Designing a minibinder for a glycosyltransferase N-terminal domain

The surface covered by the binder is a largely nonpolar stretch of helices, edged with loops and a few polar side chains. It belongs to the target, a glycosyltransferase subfamily 4-like N-terminal domain-containing protein from Chromatiales. All structures here are computed, so every effect on binding is a prediction rather than a measurement.

Target sequence: MRKTDLAIGHINLAKSFDRTSESFVSLVEGLQEKGVAQHVLVRNATLAKKLDAMDDIAVGPVVRSAVMAYCLMPQLDIVHIHDMAAGQAGLLLALTRSIPFVLTHRGDFEGGTGALAQAIYRRASRIICCDDSEVSILRHLEPTLRIEIIPDIERSGAADAHLRVYQNSQRMPTAGSSGIQ

Starting binder, 63 residues: MLKEIFELIISDGFDDEELYEYYLEYKDFIENNPNNIEYKDDIKVAKEMVKLYEEYFEKKKKK

Predicted complex (target, then binder):
Amino acid sequence: MRKTDLAIGHINLAKSFDRTSESFVSLVEGLQEKGVAQHVLVRNATLAKKLDAMDDIAVGPVVRSAVMAYCLMPQLDIVHIHDMAAGQAGLLLALTRSIPFVLTHRGDFEGGTGALAQAIYRRASRIICCDDSEVSILRHLEPTLRIEIIPDIERSGAADAHLRVYQNSQRMPTAGSSGIQ
Amino acid sequence: MLKEIFELIISDGFDDEELYEYYLEYKDFIENNPNNIEYKDDIKVAKEMVKLYEEYFEKKKKK
């Protein structure tokens, strides 16, 4: 039995399976244990296989880019963008389908600080960081960012904190179109 | 609105090979889902993006 009615999408375009991939799997597992409905689009085939072995996780086809992630994402309550390579998918989902997104910032600006990256940061409903090391830099870039700190050390606690962020990030009623702001 | 997002994308330092691959992905999505009602709105967006990419590449050929 679900503890929430929330249905979320994940986009993770990491090319390699590494420690951040293990953290991502742990999050998906924790949310599954709490009854959250999840649809996952990933680039790495090993990651896709690992997720596909899990009960009650809808794993889509492997996606190579933000373009295919956008095209194949079903209508959901919110999408979690796990890297800046997927950021343009977040913009398109928010602006064309009224699906809000949250973005995990991992402590670098590989997407740069150009206009696209700034648009992505500004449009995200929440920015998730694993600690406070990047908070002042992000706030100097954009003072109005809604930043949430969720340490990546304990599965159930991290999943609870993410779930609260997702619930707080819904800005659009299912019957309305107020997601364009 | 889509044009504004497209302008952000082309201004962000992607090279033309990367942009061409994005263009092909939209075209492939359209071709593989020509009558799928479930993707109707996504196909509309993809067609508009294809038009924007084609206009962009056409302008580059004239320069």

The binder's first helix lays Ile5, Leu8 and Ile9 against target Gln88, Leu92, Leu95, Ala115 and Leu116. Its second sets Tyr22, Glu25, Tyr26 and Phe29 along target residues 65 to 72. In its third, Val45 meets target Tyr70 and Thr96, and Asp42 pairs with target Arg97. Each design makes substitutions in the current lead, the best binder so far, which is initially the starting sequence.

1. Carrying Tyr22→Val and Glu25→Tyr, the binder is probably much weaker than the current lead. In the lead, both positions lie against target Ser65 and Val67, and Glu25 hydrogen-bonds to the serine. The variant has no reliable bound structure; losing a ring at one site and a carboxylate at the other may both matter.

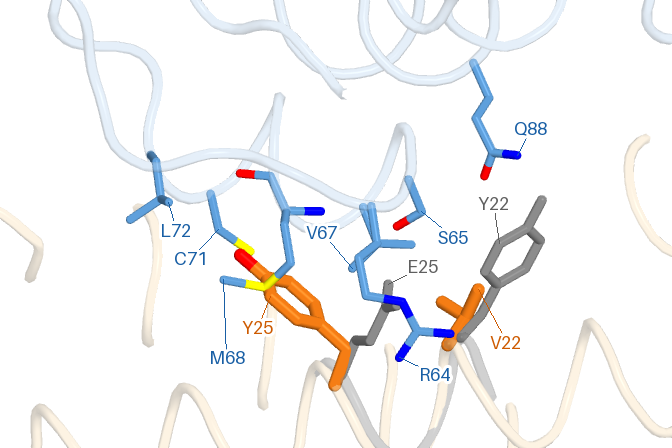
Tyr22→Val and Glu25→Tyr overlaid on the lead's pose near target Ser65, Val67 and Met68, with old side chains gray, new ones orange and target residues blue. These views use one predicted model apiece and draw its polar contacts as dashes; the text goes by what most predictions agree on, which may be fewer bonds.

2. The Leu8→Ala variant is predicted to perform worse than the current lead. Alanine still touches target Ala115 and Leu116, and binder Asp12 gains hydrogen bonds to their backbone. These apparently do not make up for the smaller nonpolar side chain.

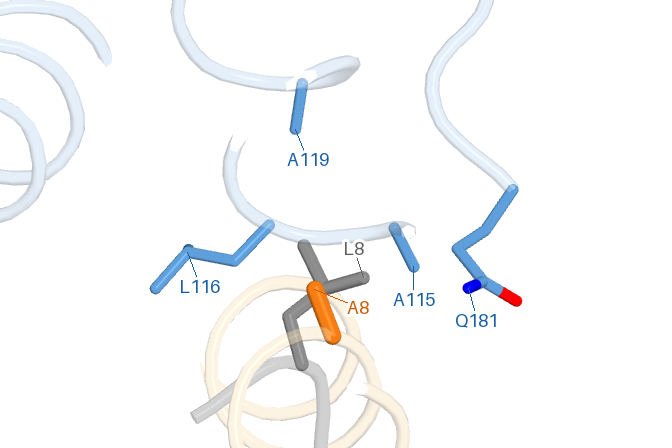
Leu8→Ala beside target Ala115, Leu116 and Ala119.

3. With Leu2→Ile, Leu8→Ala, Tyr26→Lys and Val45→Glu, the interface is likely far poorer. No dependable pose emerges. Charges replace side chains that cover target Val67 and Cys71 (Tyr26) and Tyr70 and Thr96 (Val45). Burying charge is costly, which may compound the loss at position 8.

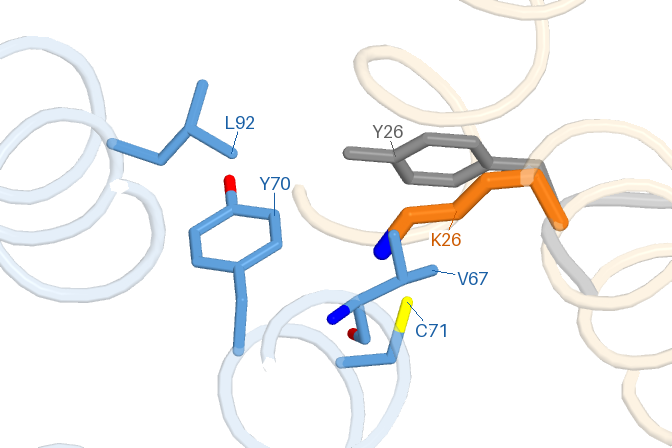
Tyr26→Lys overlaid on the lead's pose near target Val67 and Cys71.

4. For Leu8→Val, Phe14→Leu, Tyr22→Asn and Tyr26→Asn, predicted affinity declines sharply. The binder's placement becomes uncertain. All four side chains shrink, and two small amides seem poor replacements for the rings over target Val67.

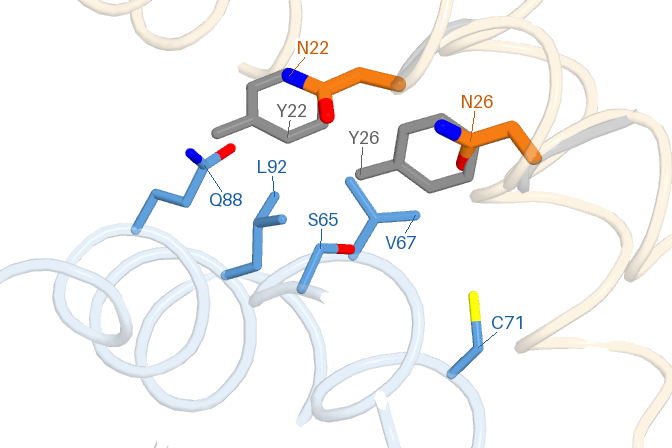
Tyr22→Asn and Tyr26→Asn overlaid on the lead's pose near target Ser65, Val67 and Cys71.

5. Tyr22→Phe with Glu25→Arg probably gives a much weaker binder. Position 22 keeps its ring but loses its hydroxyl, while the hydrogen-bond partner of target Ser65 reverses charge close to target Arg64. Repulsion is plausible, but the model settles on no pose in which to check it.

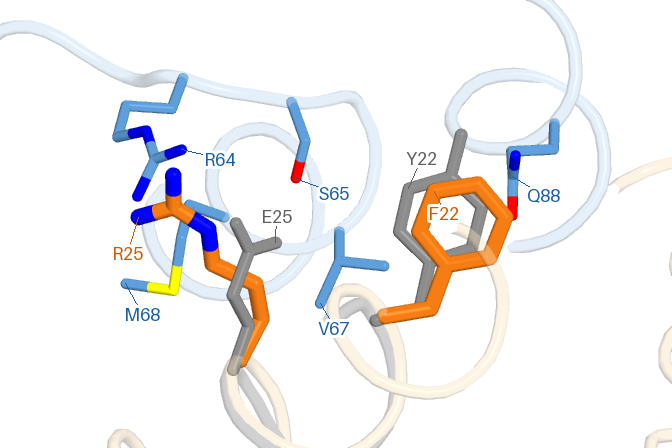
Tyr22→Phe and Glu25→Arg overlaid on the lead's pose near target Arg64, Ser65 and Val67.

6. The variant with Leu2→Asn, Ile9→Ser, Phe14→Trp and Tyr22→Phe performs far worse in the model. It lacks a convincing bound arrangement. Serine is probably too short to reproduce the packing of Ile9 on target Gln88, though any of the four substitutions could contribute.

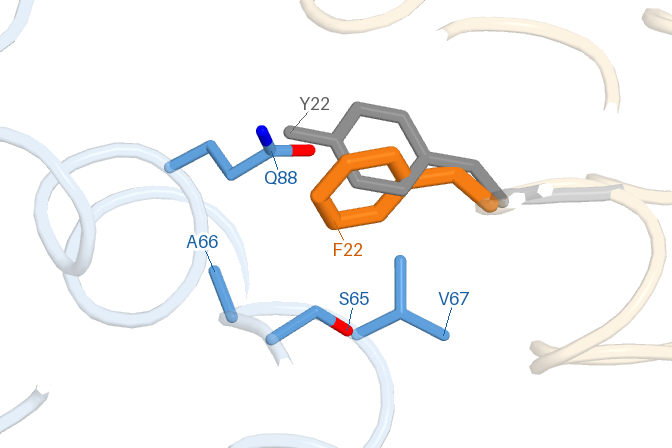
Tyr22→Phe overlaid on the lead's pose near target Ser65 and Val67.

7. With Ile5→Gln and Leu8→Ile, the interface is likely much poorer than the lead's. Docking becomes unreliable. A polar amide is an awkward replacement for Ile5 against target Leu92 and Leu95, and isoleucine changes the shape presented to target Ala115 and Leu116.

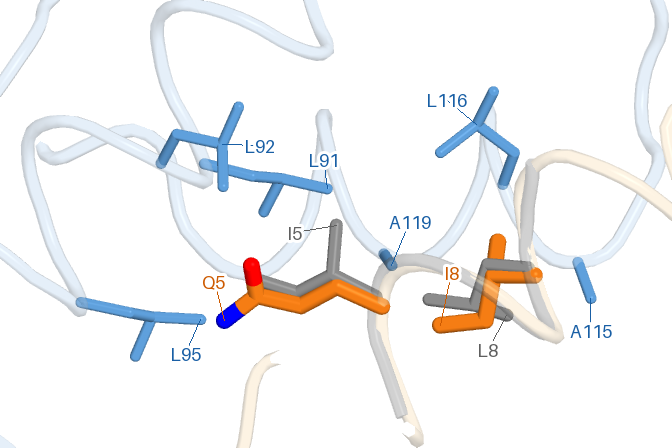
Ile5→Gln and Leu8→Ile overlaid on the lead's pose near target Leu92, Leu95 and Leu116.

8. For Leu8→Asn, computed affinity falls steeply. No trustworthy pose remains. Asparagine is close to leucine in size but polar, so this result and design 2 suggest that target Ala115 and Leu116 call for both bulk and nonpolar character.

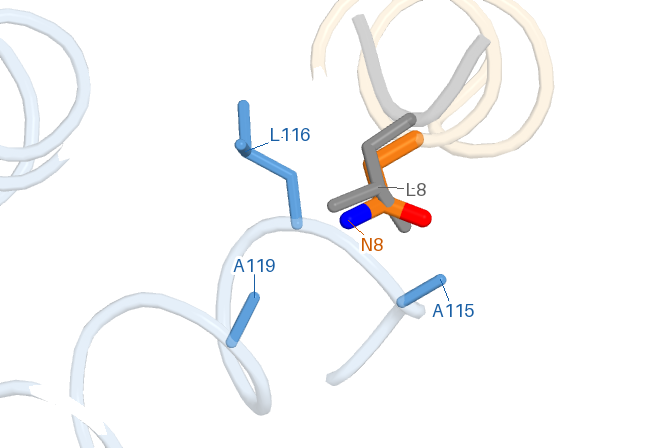
Leu8→Asn beside target Ala115, Leu116 and Ala119.

9. Carrying Met49→Ile, the binder is probably far weaker. Met49, in the third helix, has no persistent target contact in the lead, yet the variant's position is unresolved. The contacts do not explain this; a branched side chain might disturb the binder's own packing.

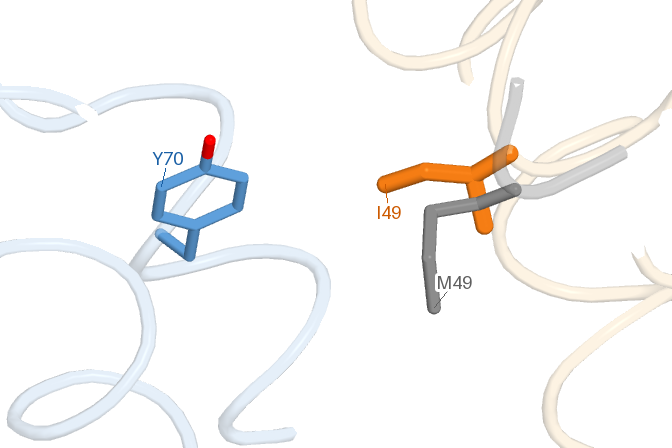
Met49→Ile near target Tyr70.

10. The variant with Leu2→Glu, Phe14→Met, Tyr22→Phe and Val45→Ile is predicted to perform much worse. Its binding mode is undefined. Leu2 and Phe14 only graze the target in the lead, whereas isoleucine could crowd target Tyr70 and Thr96. Tyr22→Phe recurs, but is never tested alone.

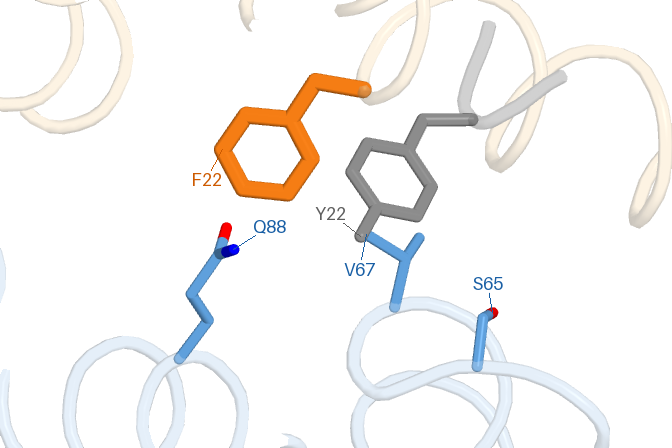
Tyr22→Phe beside target Ser65, Val67 and Gln88.

11. With Phe29→Leu, the interface is likely far worse. The phenyl ring rests on target Cys71 and Leu72, and leucine yields no secure pose. Since both are nonpolar, the ring's size or flat shape seems to matter.

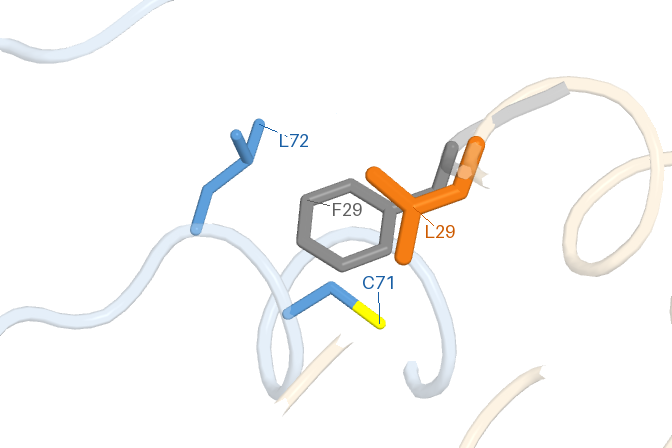
Phe29→Leu beside target Cys71 and Leu72.

12. For Leu8→Gly, Tyr22→Asp, Phe29→Leu and Asp42→Asn, predicted affinity drops heavily. Gly8 and Asp22 scarcely reach the target, and Leu29 keeps target Cys71 but loses Leu72. Asn42 trades the salt bridge for hydrogen bonds to target Tyr70, Cys71 and Arg97, apparently too little to offset the lost packing.

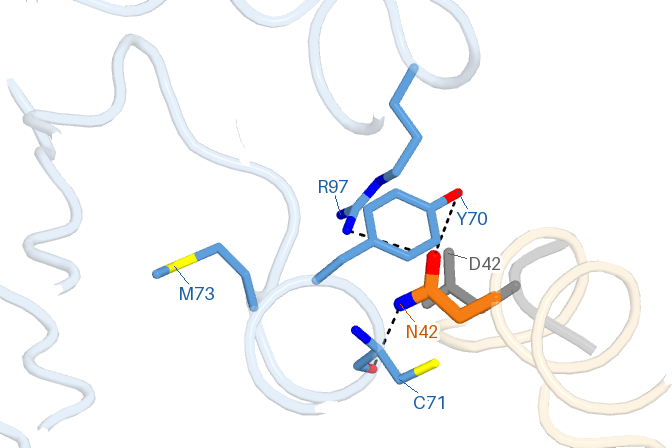
Asp42→Asn among target Tyr70, Cys71 and Arg97.

13. Carrying Tyr26→Phe, the binder is probably much weaker. Removing one hydroxyl from the ring over target Val67 and Cys71 leaves no credible pose. Tyr26 shows no hydrogen bond to the target, so its contacts leave this sensitivity unexplained.

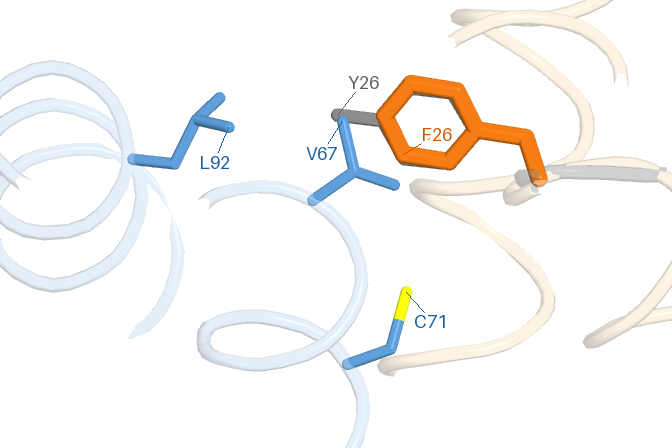
Tyr26→Phe overlaid on the lead's pose near target Val67, Cys71 and Leu92.

14. The Asp42→Thr variant is predicted to perform better and becomes the current lead. Threonine gives up the salt bridge with target Arg97 and packs against target Cys71; a small neutral side chain may suit this mostly nonpolar site. The binder also shifts. Its Met1 reaches target Thr96 and its Glu18 pairs with target Lys15 and Arg43, while some packing on target Val67 and Leu95 disappears.

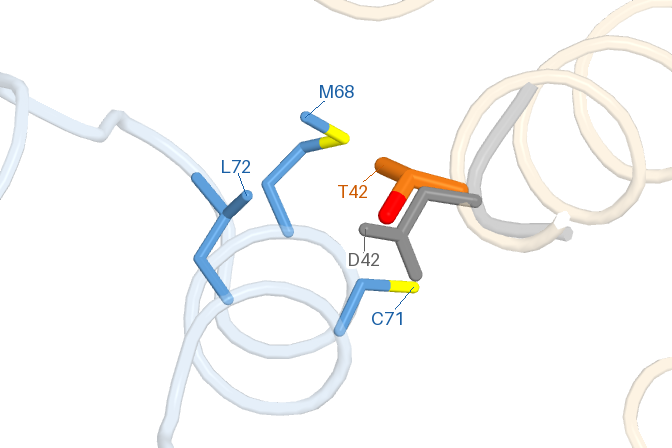
Asp42→Thr near target Met68, Cys71 and Leu72, with the old binder overlaid on the new pose.

15. With Asp12→Glu, Tyr22→Lys, Glu25→Met and Tyr39→Lys, the interface is likely about equal to that of the Thr42 lead, which stays. Glu12 and Met25 lose hydrogen bonds around target Ala115 and Ser65, respectively, and a shift breaks the salt bridges of binder Glu18. In exchange, Lys22 and Met25 cover target Val67, and Lys39 hydrogen-bonds to the backbone of target residues 71 to 73. Gains and losses seem to cancel.

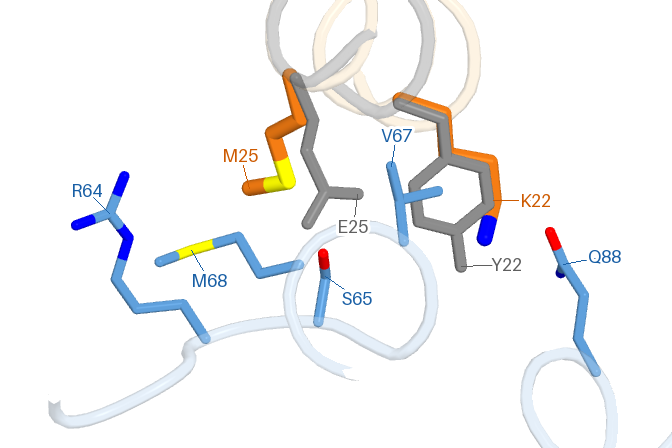
Tyr22→Lys and Glu25→Met near target Ser65, Val67 and Met68, with the old binder overlaid on the new pose.

16. For Asn35→Asp and Ile37→Glu, predicted affinity improves, and both are carried forward. Neither loop position touches the target consistently before or after, so the effect is presumably indirect. The pose moves, restoring packing on target Val67 and Leu95 while giving up salt bridges to target Lys15 and Arg43.

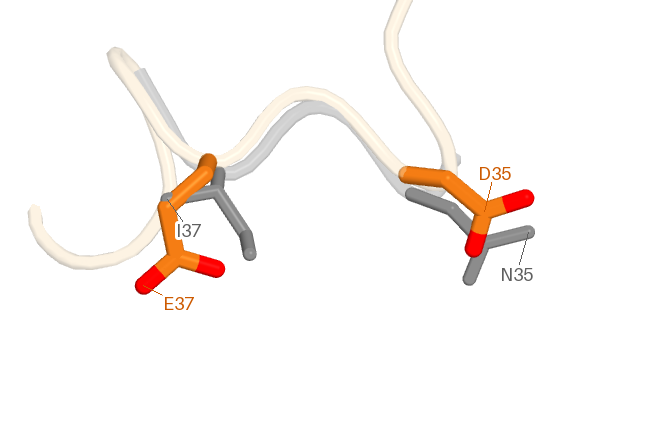
Asn35→Asp and Ile37→Glu, with the old binder overlaid on the new pose and no target residue close enough to draw.

17. Carrying Leu2→Ile, Asp12→Gly, Phe14→Tyr and Pro34→Ser, the binder is probably stronger, and it takes over as the current lead. Where Phe14 only brushes the target, Tyr14 hydrogen-bonds to target Gln88 and packs on Leu116, from which Gly12 largely withdraws. Ile2 stays peripheral and Ser34 makes no lasting contact. Tyr14 is an attractive explanation, but its effect is not isolated.

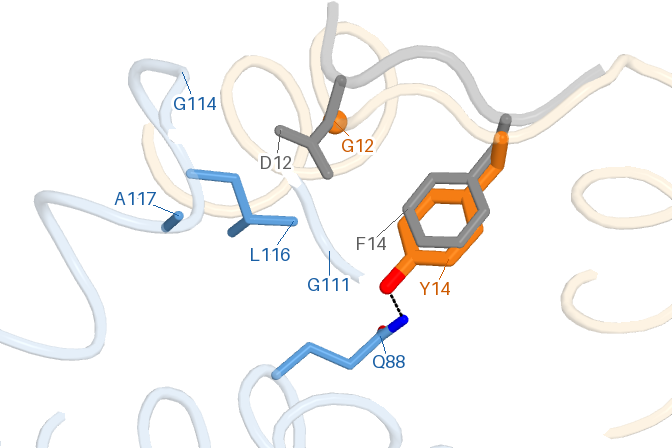
Asp12→Gly and Phe14→Tyr near target Gln88, Gly111 and Leu116.

18. The variant with Tyr22→Leu and Tyr26→Phe performs far worse in the model. Leu22 keeps target Val67 but loses Ser65, while Phe26 retains the tyrosine's contacts. Binder Met1, Tyr14 and Glu25 also lose packing, suggesting a general loosening. The result agrees with design 13, though either substitution may contribute.

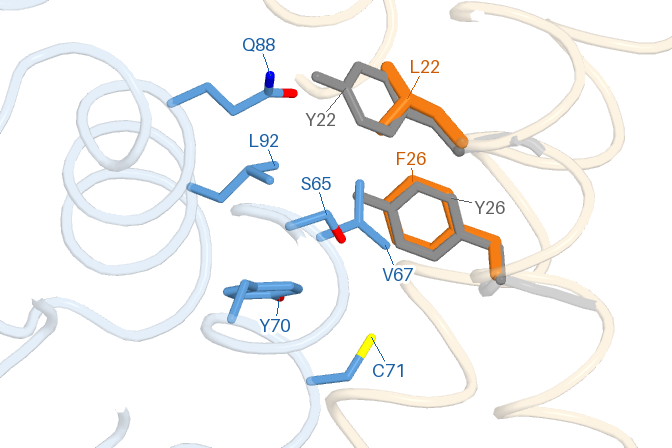
Tyr22→Leu and Tyr26→Phe beside target Ser65, Val67 and Cys71.

Design 17 is the best overall, with a confidently modeled interface and predicted binding far better than at the start. It accumulates Asp42→Thr, Asn35→Asp, Ile37→Glu, Leu2→Ile, Asp12→Gly, Phe14→Tyr and Pro34→Ser.

Final binder: MIKEIFELIISGGYDDEELYEYYLEYKDFIENNSDNEEYKDTIKVAKEMVKLYEEYFEKKKKK

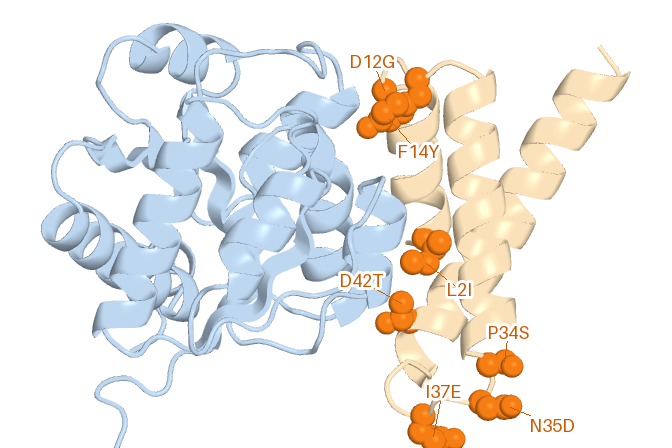
The final complex, with the target pale blue, the binder pale orange and side chains that differ from the start as orange spheres.

For this target, the predictions favor broad nonpolar packing with a few well-placed hydrogen bonds. Single substitutions give the firmest support to binder Leu8 against target Ala115 and Leu116, Tyr26 over target Val67 and Cys71, Phe29 at target Cys71, and a small neutral Thr42 beside target Tyr70 and Cys71. Binder Met49, which finally rests on target Leu92, is also worth keeping.

Evidence from combined substitutions is less direct. It favors aliphatic side chains at binder positions 5, 9 and 45, Tyr14 toward target Gln88, and acidic residues at loop positions 35 and 37. Binder Tyr22 and Glu25 suit target Ser65 and Val67, although lysine and methionine are tolerated there in one combination. The models argue against shrinking the central nonpolar side chains or making them polar, against assuming that phenylalanine can replace Tyr26, and against preserving salt bridges at the expense of packing.